The target is ferrous iron transport protein A from Methanocalculus, and the binder is a nanobody. Residues are numbered sequentially along each chain.

Target sequence: MASCPLSLLSAGTTGKITGVHAGEGLRRRLYALGLIPEATVTVVTRDRGSIIVSVCGCRYALSRGMAMKVIIAPEVAAR

Starting binder, the first reference: EVQLVESGGGLVQAGGSLRLSCVASGITIEGDSLAWYRQPPGNERDWVATIGDDETVYADSVKGRFTVSRDNAKNTLYLQMNSLEPEDTATYYCWDRDTEIWGQGTLVTVSS

In silico complex, binder last:
Amino acid sequence: MASCPLSLLSAGTTGKITGVHAGEGLRRRLYALGLIPEATVTVVTRDRGSIIVSVCGCRYALSRGMAMKVIIAPEVAAR
Amino acid sequence: EVQLVESGGGLVQAGGSLRLSCVASGITIEGDSLAWYRQPPGNERDWVATIGDDETVYADSVKGRFTVSRDNAKNTLYLQMNSLEPEDTATYYCWDRDTEIWGQGTLVTVSS
């Protein structure tokens, strides 16, 4: 699957992070939450300006702008 | 009713340029996040570019060649495509993040 920003994924979608295109400070904060390359992330819910994700069993709220800088490869849904 | 209508597709030679338009109705694109996707013949739909508040993000394959912009007065999203390659041949779709509505697509064919 082609990659896209995390901010674009629909609720319930799971994917694997391929990169984080943020400045050092924001990147460190995202990494501290477990949002690192190869991590699996699930979108729990989202609205116009924010997104709640699950990573390593924990839920975090991200702004749309923060999530836009996390690049993710969506997984193909199992049959 | 929310609609996104793409236009501007066509046949162009490699190295050429084309500008696609996506006219939105039923929503206001100002302050929204929208994206361009493309579906090459016989392949899955791939993300191309996203515009958010003050930022744009591009897929690596188009970075430096494609530019997304919007005209809030015309409620229209644009994709300027330069230095086109045959690999850019695809149906291009506009997509709205808030409503998750797709446009119907516009075909771009790049000949060698």

Every structure and every binding effect described here, however plausible, is a computed prediction and not a measurement.

### Mutant 1: T99A

This mutant replaces Thr99, in CDR3 of the binder, with alanine. Predicted annotation for T99A: strongly affinity-reducing. The reference stays as it was.

Neither Thr99 nor Ala99 makes a steady contact with the target, so the direct contacts don't explain the result. The modelled changes lie elsewhere: binder Asp32 gains a salt bridge with target Arg48, while binder Ser33 loses its packing on target Arg64, and Thr50 loses its packing on Leu8.

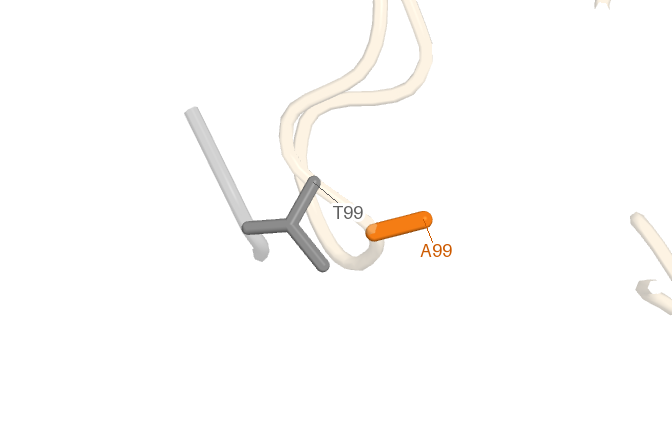
T99A in close-up, with the old side chain gray and the new one orange; target residues would be blue, but none is close enough to be drawn. Here and below, any dashes link polar atoms that lie close in one sampled model; the text counts only contacts that most of the models share.

### Mutant 2: G52S and R97E

One substitution falls in CDR2 (G52S) and one in CDR3 (R97E). Bearing both, the binder is predicted to bind the target much less strongly, and the reference is kept.

In the reference, Gly52 only grazes target Met68. Arg97 does far more: its side chain hydrogen-bonds to the backbone of target Ser7, Asp47 and Arg48 and packs on Ser7, Arg46 and Arg64, and its own backbone hydrogen-bonds to Arg46. The mutant gives no reliable model of the complex, so its new contacts cannot be read. The loss of Arg97's network is a likely contributor, but the pair does not separate the two substitutions.

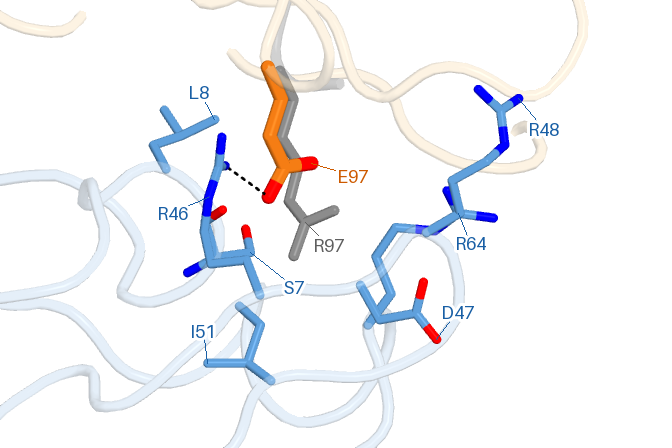
R97E in close-up, with target residues including Ser7, Arg46, Asp47, Arg48 and Arg64.

### Mutant 3: I51V and D98L

I51V lies in CDR2 and D98L in CDR3. The predicted effect of the pair on binding is neutral, and the reference is unchanged.

Ile51 touches target Met68 only lightly, and so does Val51. Asp98 both packs on target Arg48 and forms a salt bridge with it; Leu98 keeps the packing but, having no charge, loses the salt bridge. That salt bridge may therefore add little here, unless another change in the mutant offsets its loss.

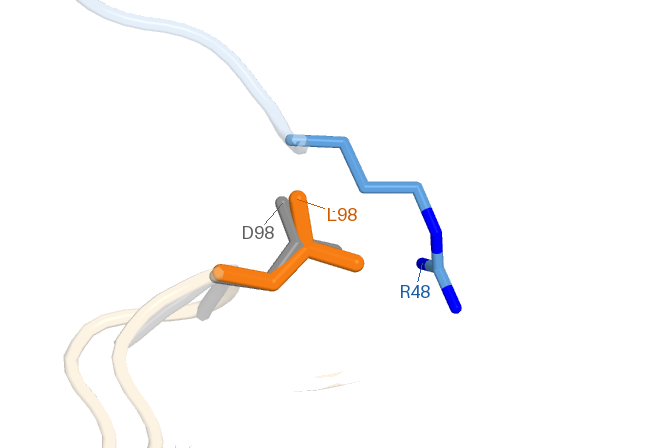
D98L in close-up, with target Arg48.

### Mutant 4: E55Y and W95L

Here Glu55 of CDR2 becomes tyrosine and Trp95 of CDR3 becomes leucine. Predicted annotation for E55Y with W95L: strongly affinity-reducing. The reference stands.

In the reference, Glu55 forms a salt bridge with target Lys69, and Trp95 packs on target Leu8. The mutant has no dependable pose. Tyrosine cannot supply the negative charge that pairs with Lys69, and leucine offers a smaller surface than tryptophan, so either loss may matter; the pair does not say which.

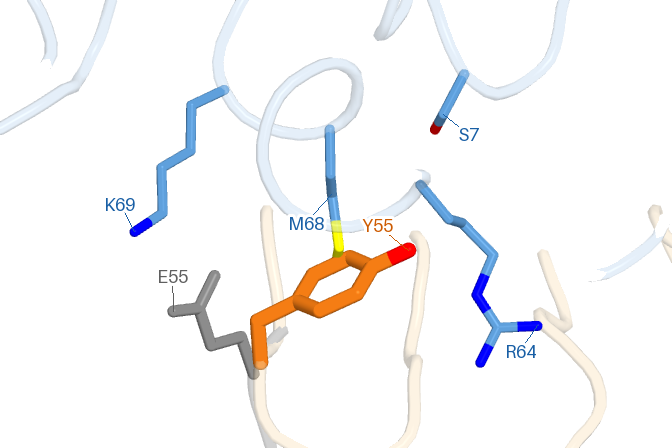
E55Y laid onto the earlier design's pose, with target Ser7, Arg64, Met68 and Lys69.

### Mutant 5: E30S and D32N

Both substitutions sit in CDR1, and each removes a negative charge. Bearing them, the binder is predicted to bind the target less strongly. The reference remains in place.

Glu30 lies lightly against target Arg48, and Asp32 against target Arg48 and Arg64. Neither Ser30 nor Asn32 keeps a steady contact. Binder Ser33 gains a hydrogen bond to Arg64, while Thr50 loses its packing on Leu8. The likely cost is the loss of acidic side chains beside two arginines, though the two positions are not tested apart.

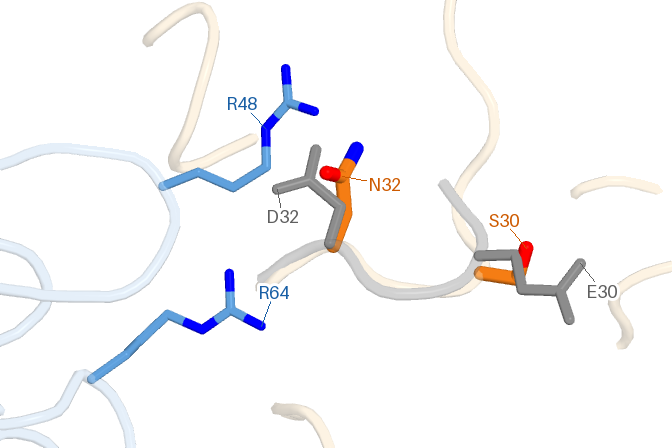
E30S and D32N in close-up, with target Arg48 and Arg64.

### Mutant 6: G52L and D98E

This mutant enlarges two positions: G52L in CDR2 and D98E in CDR3. The predicted effect of the pair on binding is positive, and the mutant becomes the new reference, carrying Leu52 and Glu98 forward.

Where Gly52 hardly met the target, Leu52 packs on target Arg64 and Met68. Asp98 paired with target Arg48; Glu98 instead forms a salt bridge with Arg64 and packs on both arginines. Binder Asp32 now takes up a salt bridge with Arg48, while Asp53 gives up its own with Arg64. The added apolar surface and the longer acid may both help, but their shares are unknown.

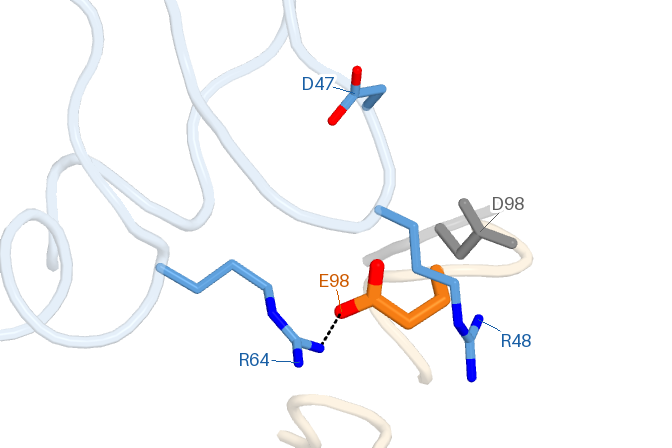
D98E in close-up, with target Asp47, Arg48 and Arg64.

### Mutant 7: D32E and T50K

D32E, in CDR1, lengthens an acid; T50K, in CDR2, introduces a positive charge. Predicted annotation for D32E with T50K: strongly affinity-reducing. The reference does not change.

In the reference, Asp32 holds its salt bridge with target Arg48, and Thr50 lightly touches target Pro5, Leu8 and Met68. No trustworthy pose is predicted for the mutant. D32E preserves the charge, whereas T50K places a long, charged side chain near apolar residues, which makes Lys50 the more suspect change, though not a proven one.

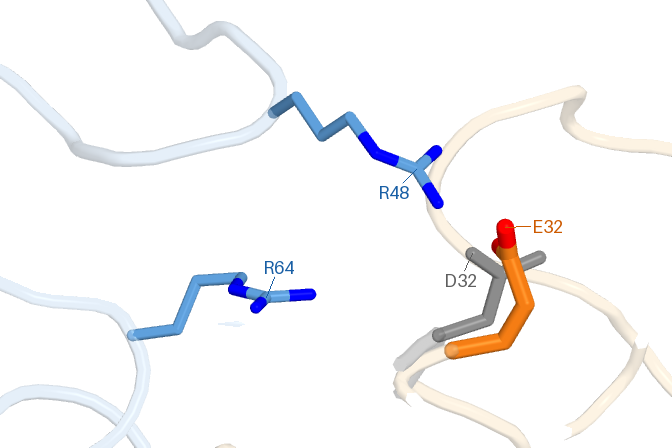
D32E laid onto the earlier design's pose, with target Arg48 and Arg64.

### Mutant 8: R97E and E98D

Two neighbors in CDR3 change: R97E reverses a charge, and E98D restores the starting residue. Bearing both, the binder is predicted to bind the target much less strongly, so the reference is retained.

The side chain of Arg97 hydrogen-bonds to the backbone of target Ser7 and Asp47 and packs on Ser7, Leu8, Arg46 and Arg64. Glu98 forms a salt bridge with Arg64. The mutant yields no reliable pose to compare. Losing the arginine's contacts probably matters, but this pair alone cannot exclude a cost from the shorter Asp98.

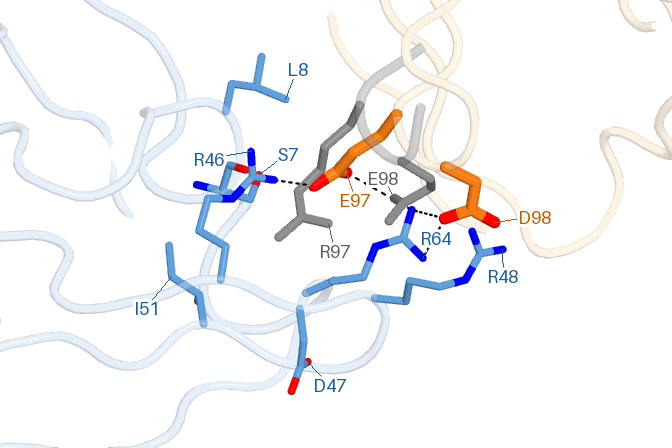
R97E and E98D in close-up, with target residues including Ser7, Leu8, Arg46, Arg48 and Arg64.

### Mutant 9: E100W

A single substitution replaces Glu100, in CDR3, with tryptophan. The predicted effect of E100W on binding is strongly negative, and the reference holds.

Glu100 forms a salt bridge with target Arg46. Trp100 is bulky and uncharged, so it cannot replace that pairing. The mutant has no confident model, but the loss of a negative charge opposite Arg46 is a reasonable explanation.

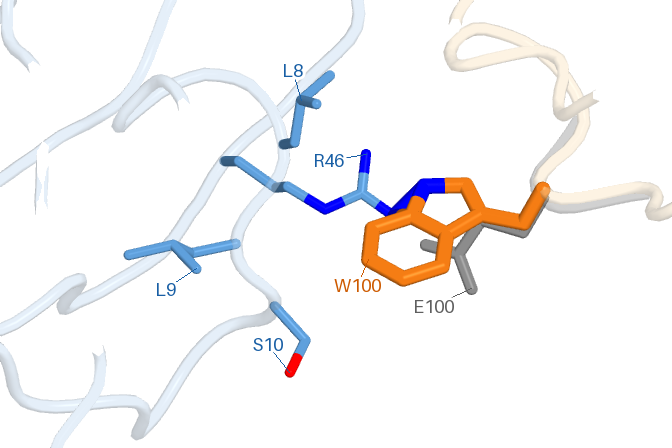
E100W in close-up, with target Leu8, Leu9, Ser10 and Arg46.

### Mutant 10: R97E

R97E is now tested alone. Predicted annotation for R97E: strongly affinity-reducing. The reference keeps Arg97.

The contacts at stake are those described for mutant 8, and again no dependable pose replaces them. Charge alone would seem to favor glutamate, because Arg97 sits close to target Arg46 and Arg64, two like charges. The arginine's hydrogen bonds and packing therefore appear to outweigh that repulsion.

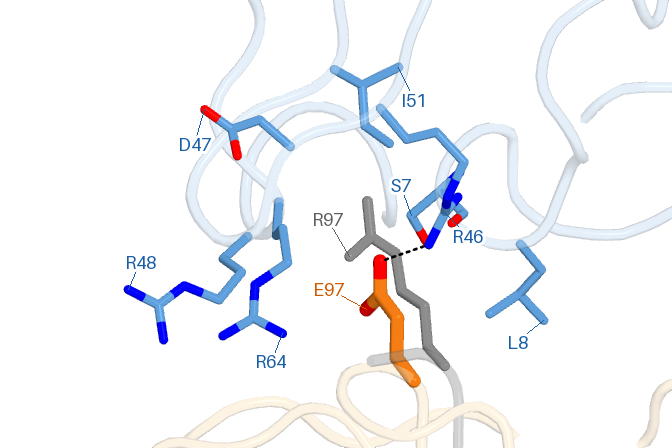
R97E in close-up, with target residues including Ser7, Leu8, Arg46, Asp47 and Arg64.

### Mutant 11: T99A

T99A returns, this time in a reference that carries Leu52 and Glu98. Bearing this substitution, the binder is predicted to bind the target more strongly. The mutant becomes the new reference, and Ala99 is carried forward.

Position 99 still makes no steady contact before or after the change. Around it, Arg97 exchanges its hydrogen bonds to the backbone of target Ser7 and Asp47 for one to the backbone of Leu8, Glu98 adds a salt bridge with Arg46, and binder Tyr37 packs on Leu8. These shifts accompany the gain without clearly explaining it. The contrast with mutant 1 suggests that the effect of T99A depends on the surrounding sequence.

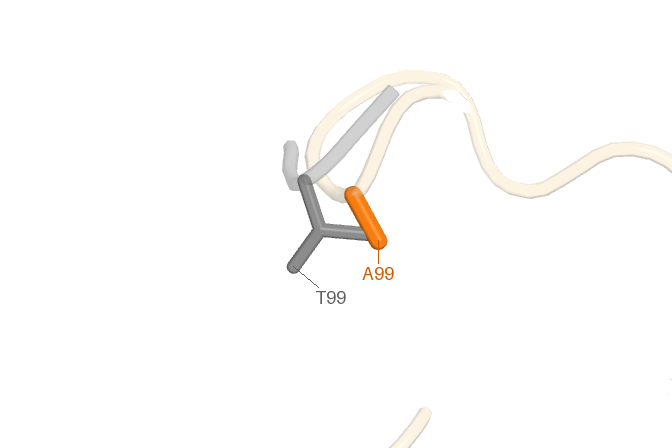
T99A in close-up, with no target residue close enough to be drawn.

### Mutant 12: Y58Q and R97W

Y58Q is in CDR2 and R97W in CDR3. The predicted effect of the pair on binding is strongly negative, and the reference is unaltered.

Tyr58 only brushes target His21. Arg97 hydrogen-bonds to the backbone of target Leu8 and to Ser10, and packs on Leu8 and Arg46. The mutant's pose is too uncertain to interpret. Tryptophan is large but has far less capacity for hydrogen bonding than arginine, which may explain much of the loss; Y58Q is not isolated.

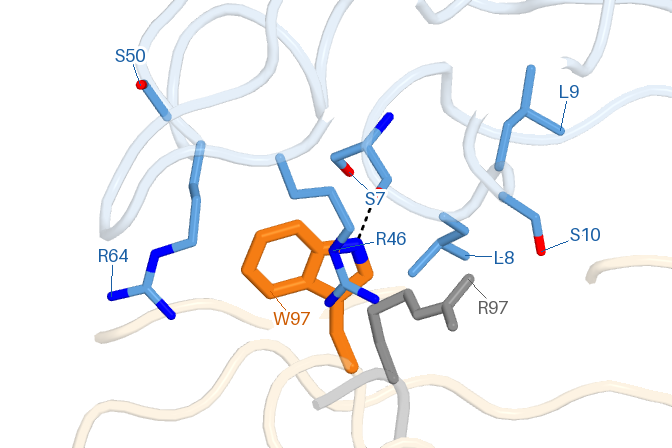
R97W in close-up, with target residues including Leu8, Ser10, Arg46 and Arg64.

### Mutant 13: S33R

This single substitution puts arginine at position 33, in CDR1. Predicted annotation for S33R: strongly affinity-reducing. The reference retains Ser33.

Ser33 lightly touches target Leu8 and Arg64, whereas Arg33 finds no steady contact. Binder Asp32 gains a salt bridge with Arg64, but Gly31 loses its backbone hydrogen bond to that residue, and Arg97 loses its bond to the backbone of Leu8. A large positive side chain near Arg64 is probably repelled.

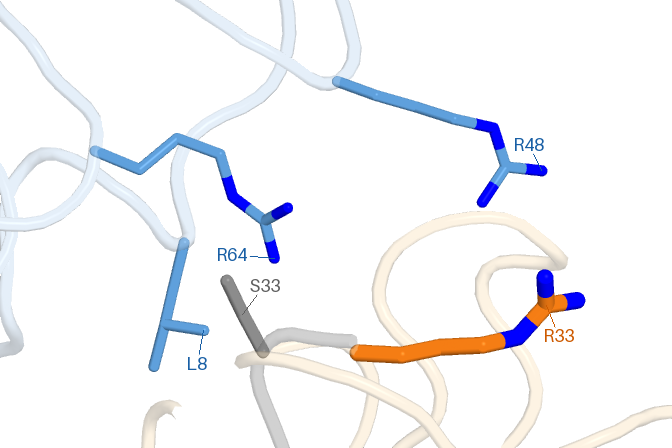
S33R in close-up, with target Leu8, Arg48 and Arg64.

### Mutant 14: L52I

Leucine at position 52, in CDR2, gives way to its isomer isoleucine. Bearing L52I, the binder is predicted to bind the target less strongly, and Leu52 stays in the reference.

Both side chains pack on target Arg64 and Met68. Elsewhere, Ser33 gains a hydrogen bond to Arg64 while Glu98 loses its packing there. These contacts do not account for the drop; a different fit of the branched side chain is possible.

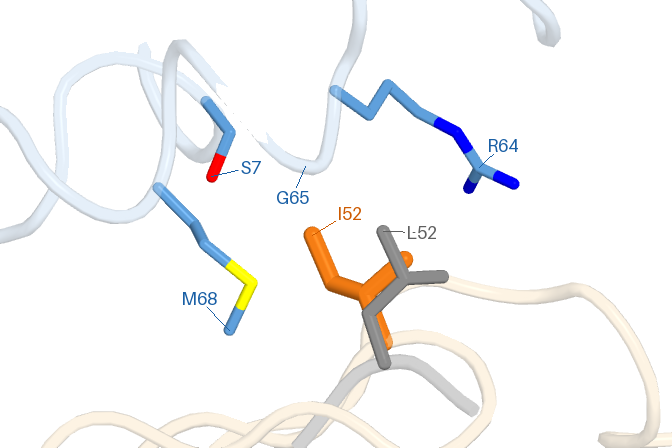
L52I in close-up, with target Ser7, Arg64, Gly65 and Met68.

### Mutant 15: S33I and E55I

Two polar residues become isoleucine, one in CDR1 (S33I) and one in CDR2 (E55I). The predicted effect of the pair on binding is neutral. The reference is left as it is.

Ile33 packs on target Ser7 and Arg64, where Ser33 made only light contact. Glu55 packs on target Met68 and pairs with Lys69; Ile55 packs on Gly65 and Met68 but loses the salt bridge. Added apolar packing may offset the missing charge pair.

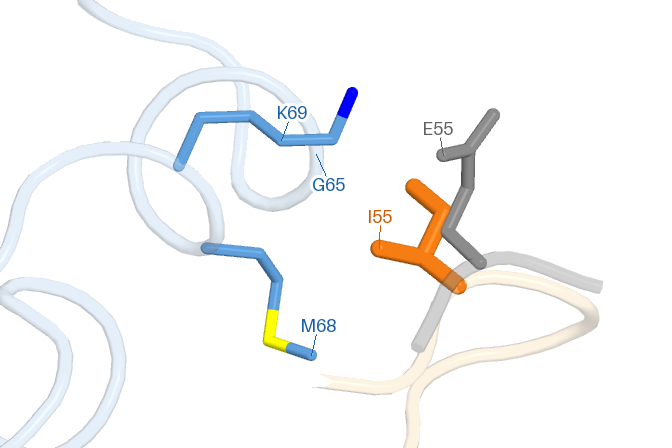
E55I in close-up, with target Gly65, Met68 and Lys69.

### Mutant 16: S33I and L52S

S33I appears again, now joined by L52S in CDR2. Predicted annotation for S33I with L52S: strongly affinity-reducing. The reference persists.

Ile33 packs on target Arg64. Ser52 still packs on target Met68 and hydrogen-bonds to Arg64, but it no longer packs on that arginine. Because S33I was tolerated alongside E55I, the smaller, more polar Ser52 is the likelier cause, though it is not isolated.

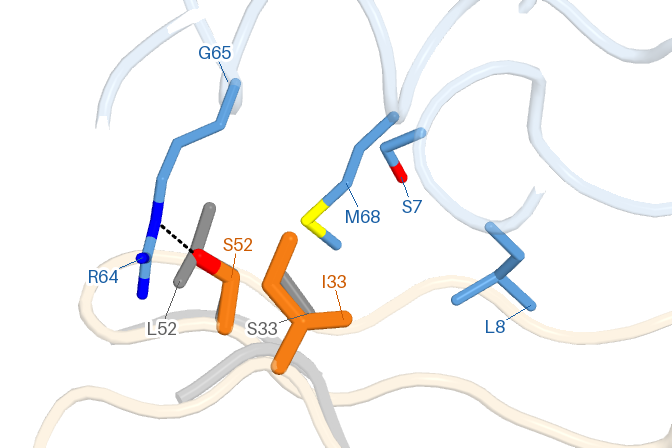
S33I and L52S in close-up, with target Ser7, Leu8, Arg64, Gly65 and Met68.

### Mutant 17: S33N, V57D and Y58M

Three substitutions come together: S33N in CDR1, and V57D and Y58M in CDR2. Bearing them, the binder is predicted to bind the target more strongly. The mutant becomes the reference, with all three carried forward.

Asn33 hydrogen-bonds to target Ser7 and packs on Leu8, where Ser33 made only light contact. Asp57 exchanges valine's packing on Met68 for a hydrogen bond to His21, while Met58 makes no steady contact. The new polar contacts plausibly help, but the three contributions remain unseparated.

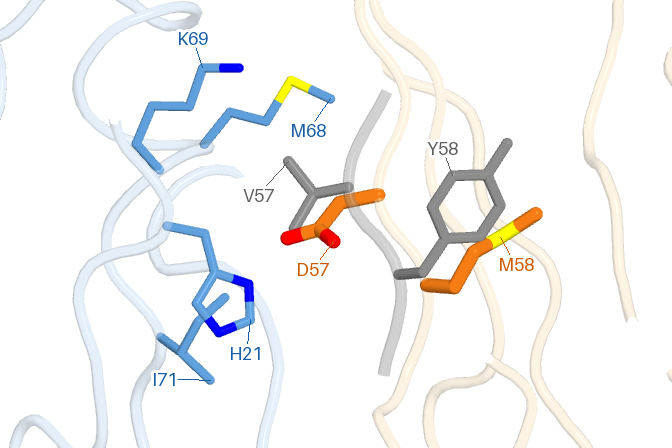
V57D and Y58M in close-up, with target His21, Met68, Lys69 and Ile71.

### The final design

The last reference is the best design overall, predicted to bind far more strongly than the start. It carries S33N, G52L, V57D, Y58M, D98E and T99A.

Final binder: EVQLVESGGGLVQAGGSLRLSCVASGITIEGDNLAWYRQPPGNERDWVATILDDETDMADSVKGRFTVSRDNAKNTLYLQMNSLEPEDTATYYCWDREAEIWGQGTLVTVSS

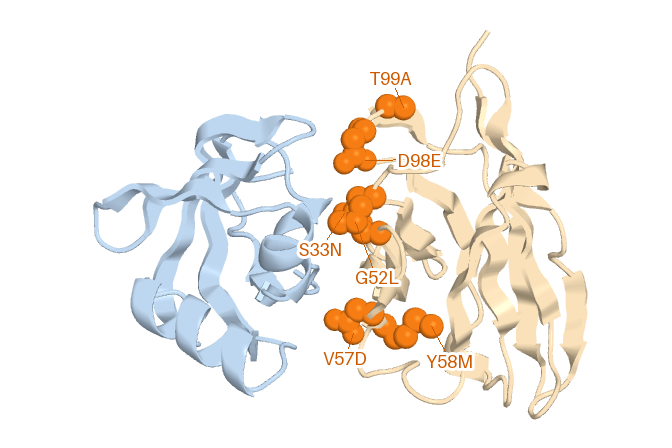
The whole final complex, with the target pale blue, the binder pale orange and the side chains that differ from the start shown as orange spheres.

### What this target wants from a binder

The predictions favor a binder that answers the target's basic patch, Arg46, Arg48 and Arg64, with acids, and its apolar spots, Leu8 and Met68, with well-fitted apolar side chains.

Position 97 is the clearest requirement. Arginine should stay: glutamate fails alone and in pairs, and tryptophan fails in a pair. Acids suit positions 32, 98 and 100, although only E100W tests one of them alone, and Leu98 is tolerated alongside I51V. At position 52, leucine is favored; isoleucine alone is worse, and both pairs containing serine fare badly.

Position 33 suits a modest side chain. Asparagine belongs to a successful trio, isoleucine gives mixed results in pairs, and arginine alone is strongly unfavorable. Glu55 can pair with Lys69, yet isoleucine is tolerated there when Ile33 is present. Asp57 may help through His21, but it has not been tested alone. Trp95 and Thr50 are best left in place until their substitutions are tested singly.

What to avoid is added positive charge near Arg64 and the loss of Arg97's hydrogen bonds. T99A adds a caution: the same substitution is unfavorable in one background and favorable in another, so a change that touches nothing still deserves retesting as the design evolves.